User: The target is pyridoxamine 5'-phosphate oxidase from an Actinomycetes bacterium: MPSPRMTEDEIWSFITDSHSGVMTTLRRDGSPVSLPLWFVCLDRQIYCRTRGKKLDRIRHDSRAAFLVEAGLKWGELKAVHLSGIAEIVDIDADLAQRFREETALKYTGFRTANEDMPTETAAHYRESMGGIVRFTPTGKILNWDNAKLQ
The starting antibody, with heavy (HC) and light (LC) chains each numbered sequentially: VH: EVQLLESGGGVVQPGGSLRLSCAASGFTFDDYFINWVRQAPGRGLEWVSAINWLFELIYYADSVKGRFTISRDNSKNTLYLQMNSLRAEDTAVYYCAKLPFPSRGRSKDQEEDYWGQGTLVTVSS VL: DIVMTQSPLSLPVTPGEPASISCRSSQSLPSSKYDTRFDWYLQKPGQSPQLLIYLVSNRYSGVPDRFSGSGSGTDFTLKISRVEAEDVGVYYCMQSNLRSTTFGQGTRLEIK

Model: All structures and binding changes here are predictions, not measurements.

User: What does HC L54W/R104W/R106S with LC R99K do?

Model: HC Leu54 and Arg106 touch the target's Arg111 and Phe110, while HC Arg104 and LC Arg99 form salt bridges to its Asp17 and Glu101. Predicted binding is essentially unchanged, so the starting design stays. HC Trp54 and Trp104 reach target Pro118 and His19, perhaps offsetting the lost Asp17 bridge.

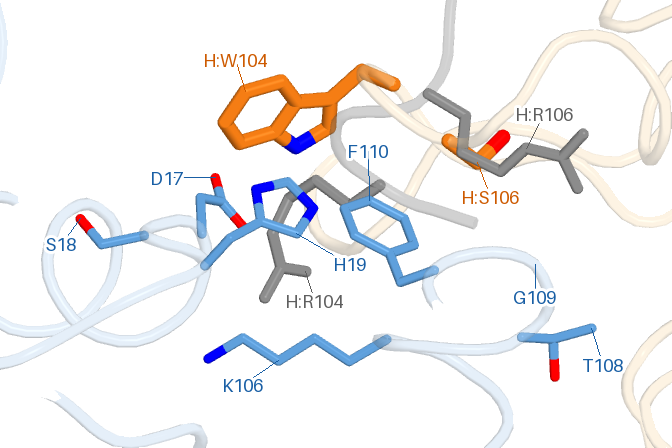
HC R104W/R106S near target Asp17, His19 and Phe110, with old side chains gray, new ones orange and target residues blue. Each close-up shows one of several predicted models, with close polar atoms joined by dashes; the text counts only contacts that most of the models share.

User: And HC L54E/F55L with LC R99K?

Model: HC Leu54 meets target Arg111, HC Phe55 lies against Thr103, Ala104, Tyr107 and Thr108, and LC Arg99 pairs with Glu101. Binding is predicted to stay about level, and nothing is kept. HC Glu54 gains a salt bridge to Arg111, possibly balancing a looser Glu101 contact and HC Leu55's shorter reach.

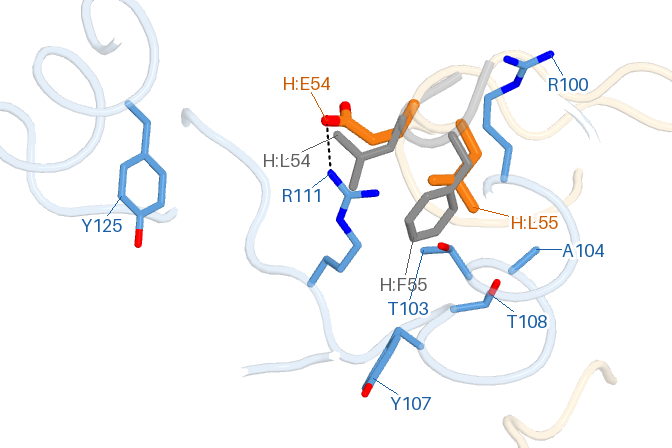
HC L54E/F55L beside target Thr103, Ala104 and Arg111.

User: What about HC D30N alone?

Model: HC Asp30 has no stable contact with the target. The replacement is predicted to strengthen binding, giving the best design so far. HC Asn30 only grazes target Asn114, so the benefit may come from removing a negative charge near the target's Glu115.

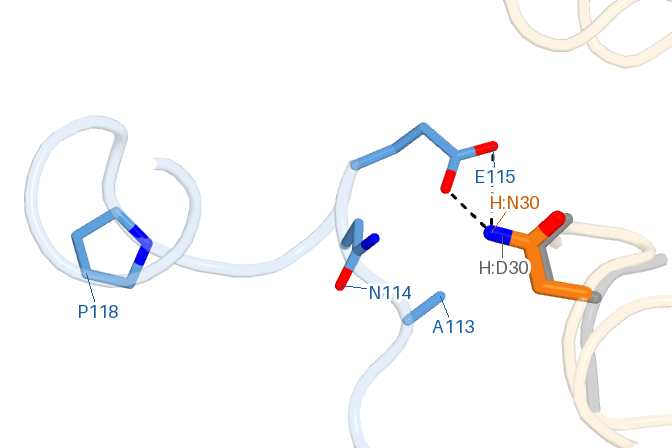
HC D30N near target Asn114 and Glu115.

User: How does HC T28N/N30D/R106P compare?

Model: These HC residues brush the target's Ala113, Asn114 and Phe110, respectively. This mutant is predicted to weaken binding and is dropped. None of the new residues holds a contact, and the antibody shifts. Restoring the negative charge probably contributes.

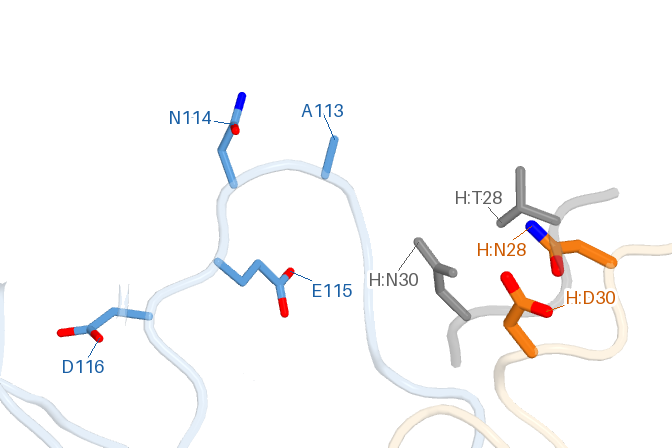
HC T28N/N30D near target Ala113, Asn114 and Glu115.

User: What happens with HC D31E/F55L/G105H?

Model: HC Asp31 touches target Arg111, HC Phe55 covers Thr103, Ala104 and their neighbors, and HC Gly105 skims Leu105, Lys106 and Phe110. Together the replacements are predicted to strengthen binding, and all are kept. HC His105 hydrogen-bonds to the target's Asp17 backbone and contacts Ser18, His19, Lys106 and Phe110. Filling space that glycine left empty is a plausible reason, though not tested alone.

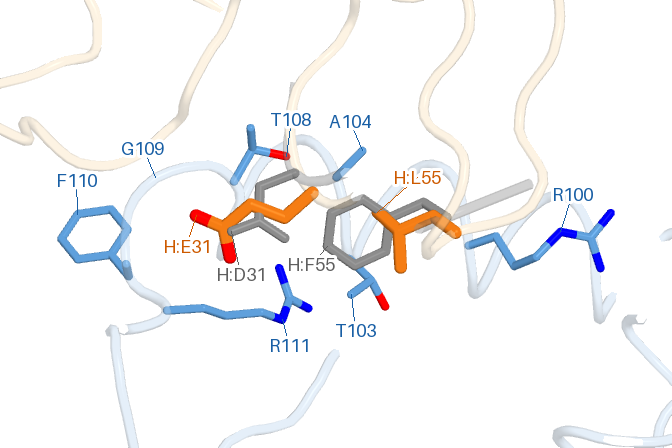
HC D31E/F55L with target Thr103, Ala104 and Arg111.

User: And HC E31W/L54Y/S103F?

Model: HC Glu31 and Leu54 rest against target Arg111, Leu54 also meets Tyr125, and HC Ser103 hydrogen-bonds to the Leu105 backbone. The mutant is predicted to weaken binding greatly and is discarded. HC Trp31 reaches target Met117 and HC Tyr54 bonds to Arg111, but HC Phe103 loses serine's hydrogen bond. The added bulk may fit poorly, though the contacts hardly explain so large a loss.

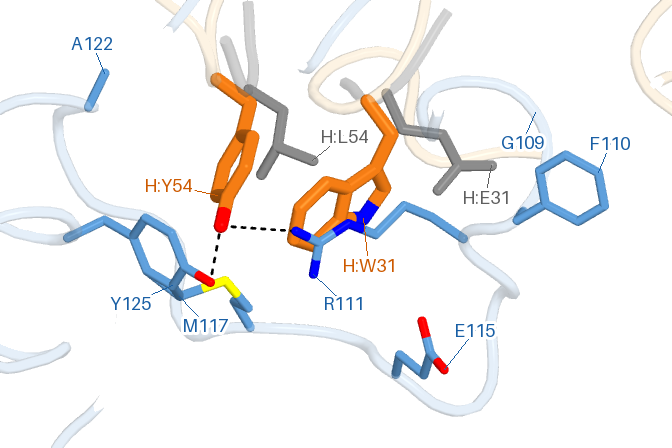
HC E31W/L54Y near target Arg111, Met117 and Tyr125.

User: What about HC Y32F/R106Y/Q110N with LC Y34R?

Model: HC Tyr32 sits against target Thr108 and Gly109, HC Arg106 grazes Phe110, and HC Gln110 and LC Tyr34 lack stable contacts. This set is predicted to strengthen binding and becomes the best design so far. HC Phe32 keeps its partners, while HC Asn110 and Ser107 gain hydrogen bonds to the target's Thr108 and Gly109 backbones. A better hold on that loop may account for it.

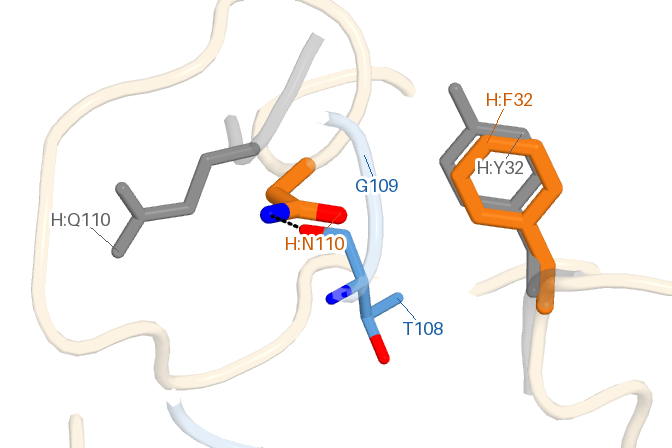
HC Y32F/Q110N beside target Thr108 and Gly109.

User: How does HC T28H/L55Q/E56Y fare?

Model: HC Thr28 has no lasting contact, HC Leu55 lies against target Thr103 and Ala104, and HC Glu56 forms a salt bridge with Arg126. These replacements are predicted to weaken binding sharply and are left behind. The antibody cannot be placed reliably, so new contacts are unknown. Losing both a nonpolar contact and a charge pair could be responsible.

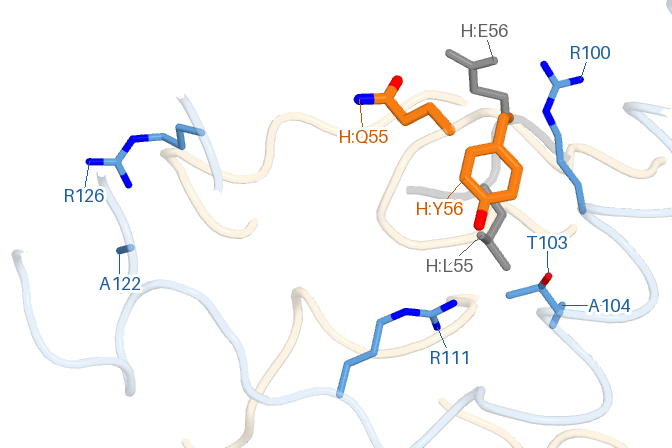
HC L55Q/E56Y near target Thr103, Ala104 and Arg126.

User: And HC N30F/F32Y/R104S?

Model: HC Asn30 touches target Met117, HC Phe32 meets Thr108 and Gly109, and HC Arg104 pairs with Glu102 while lying along Lys106. The combination is predicted to weaken binding, so it is not kept. HC Phe30 adds target Tyr125, but HC Ser104 bonds only to the Leu105 backbone. The missing salt bridge is the likeliest cost.

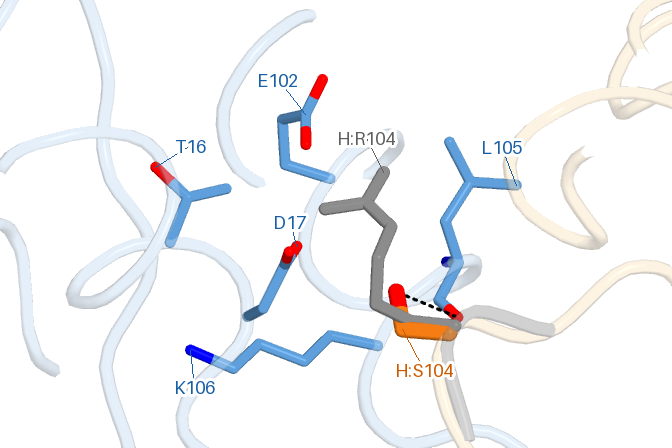
HC R104S near target Glu102, Leu105 and Lys106.

User: What does HC F32I/S103L/Y106W do?

Model: HC Phe32 covers target Thr108 and Gly109, HC Ser103 skims Leu105 and Thr108, and HC Tyr106 brushes Phe110. It is predicted to weaken binding, leaving the best design so far in place. HC Leu103 gains contacts, but HC Ile32 and Ser107 both let go of target Gly109, suggesting a poorer fit to that loop.

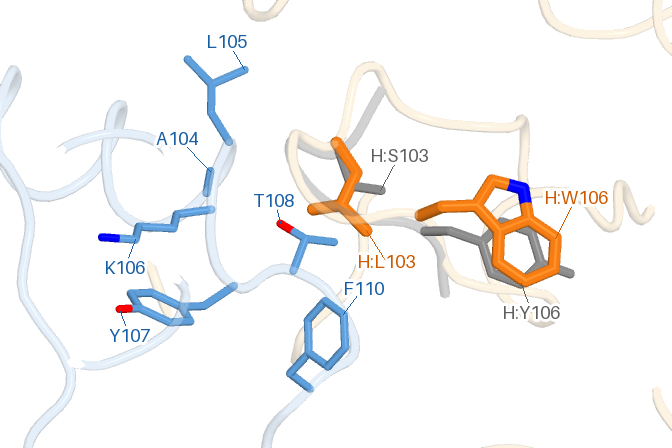
HC S103L/Y106W near target Lys106, Thr108 and Phe110.

User: What about HC N30W/D109A with LC R99K?

Model: HC Asn30 touches target Met117, HC Asp109 grazes Gly109, and LC Arg99 pairs with Glu101. The mutant is predicted to strengthen binding and is carried forward. HC Trp30 hydrogen-bonds to the target's Asn114 backbone and spreads over Met117, Pro118 and Tyr125, while HC Thr28 and Phe29 join in. That broad contact probably matters most, since the other replacements keep much the same contacts.

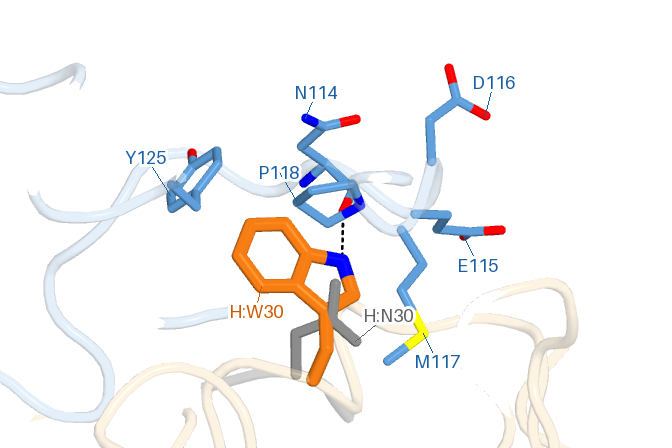
HC N30W beside target Asn114, Met117, Pro118 and Tyr125.

User: And HC G26Y/Y106F/N110Y?

Model: HC Gly26 and Tyr106 lightly touch target Glu115 and Phe110, and HC Asn110 hydrogen-bonds to the Thr108 backbone. Binding is predicted to weaken greatly, and the mutant is dropped. HC Tyr110 loses that bond, and HC Thr28 and Phe29 leave target Asn114 and Met117. Replacing the flexible glycine may reshape their loop.

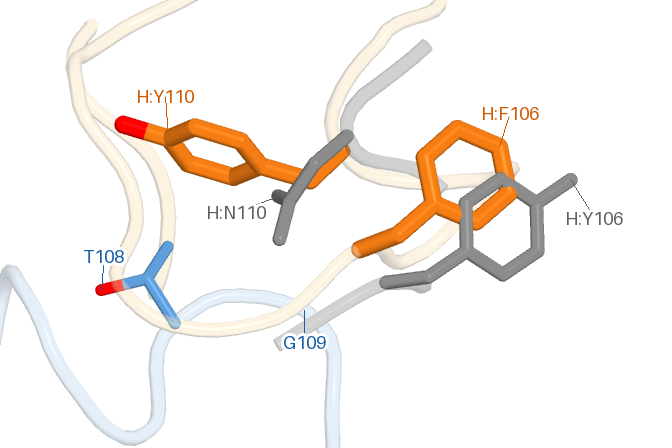
HC Y106F/N110Y near target Thr108 and Gly109.

User: How about HC G26N/F101L/S103A/R104F?

Model: HC Gly26 skims target Glu115, HC Phe101 rests on Ala104, Leu105 and Thr108, HC Ser103 brushes Leu105 and Thr108, and HC Arg104 pairs with Glu102. This set is predicted to weaken binding severely and is set aside. HC Leu101 loses contact, and HC Phe104 cannot form the salt bridge. Both losses plausibly contribute.

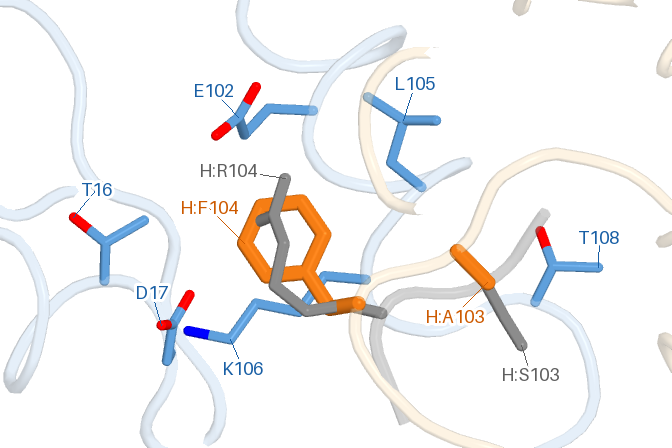
HC S103A/R104F near target Glu102, Leu105 and Lys106.

User: What does HC W30L do alone?

Model: HC Trp30 bonds to the target's Asn114 backbone and covers Met117, Pro118 and Tyr125. Leucine is predicted to weaken binding, so tryptophan stays. HC Leu30 retains only target Met117, and the neighboring HC Thr28 and Phe29 contacts disappear. Being nonpolar seems insufficient without tryptophan's broad ring and hydrogen-bond donor.

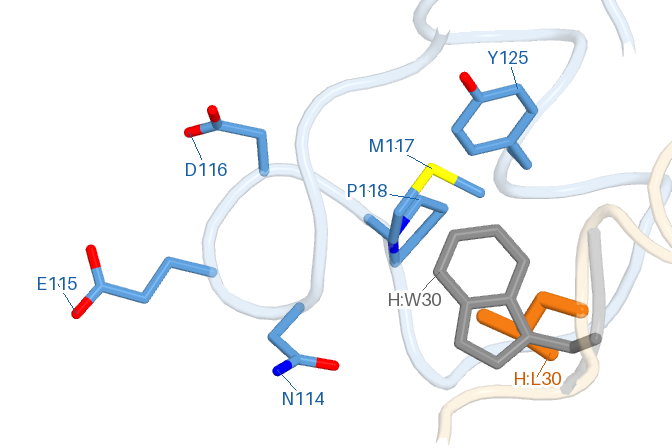
HC W30L near target Asn114, Met117, Pro118 and Tyr125.

User: Which design is best overall, and what does this target want?

Model: The best carries HC D30W/D31E/Y32F/F55L/G105H/R106Y/D109A/Q110N and LC Y34R/R99K. It is predicted to bind far more strongly than the start, with a confidently modelled interface: VH: EVQLLESGGGVVQPGGSLRLSCAASGFTFWEFFINWVRQAPGRGLEWVSAINWLLELIYYADSVKGRFTISRDNSKNTLYLQMNSLRAEDTAVYYCAKLPFPSRHYSKANEEDYWGQGTLVTVSS VL: DIVMTQSPLSLPVTPGEPASISCRSSQSLPSSKRDTRFDWYLQKPGQSPQLLIYLVSNRYSGVPDRFSGSGSGTDFTLKISRVEAEDVGVYYCMQSNLKSTTFGQGTRLEIK

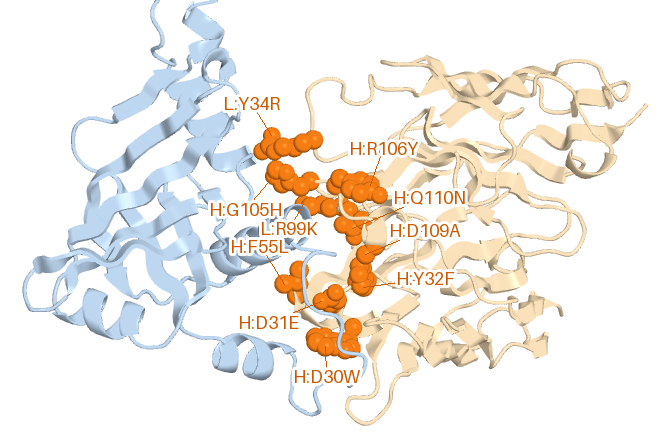
The final complex, with the target pale blue, the antibody pale orange and side chains that differ from the start as orange spheres.

The predictions favor tryptophan at HC 30, against the target's Met117, Pro118 and Tyr125. Only this position is varied alone, so the other preferences are less certain.

Around target Ala104 to Gly109, they favor phenylalanine at HC 32 and 101 and leucine or phenylalanine at HC 55. Polar side chains bond to the target's backbone: HC His105 to Asp17, HC Ser107 to Gly109 and HC Asn110 to Thr108. Complementary charges complete the interface, pairing HC Glu56, HC Arg104, LC Arg34 and LC Lys99 with target Arg126, Glu102, Asp17 and Glu101, respectively.

They argue against aspartate or leucine at HC 30 and, more tentatively, against bulk at HC 103, replacing HC Gly26, or giving up the salt bridges of HC Glu56 and Arg104.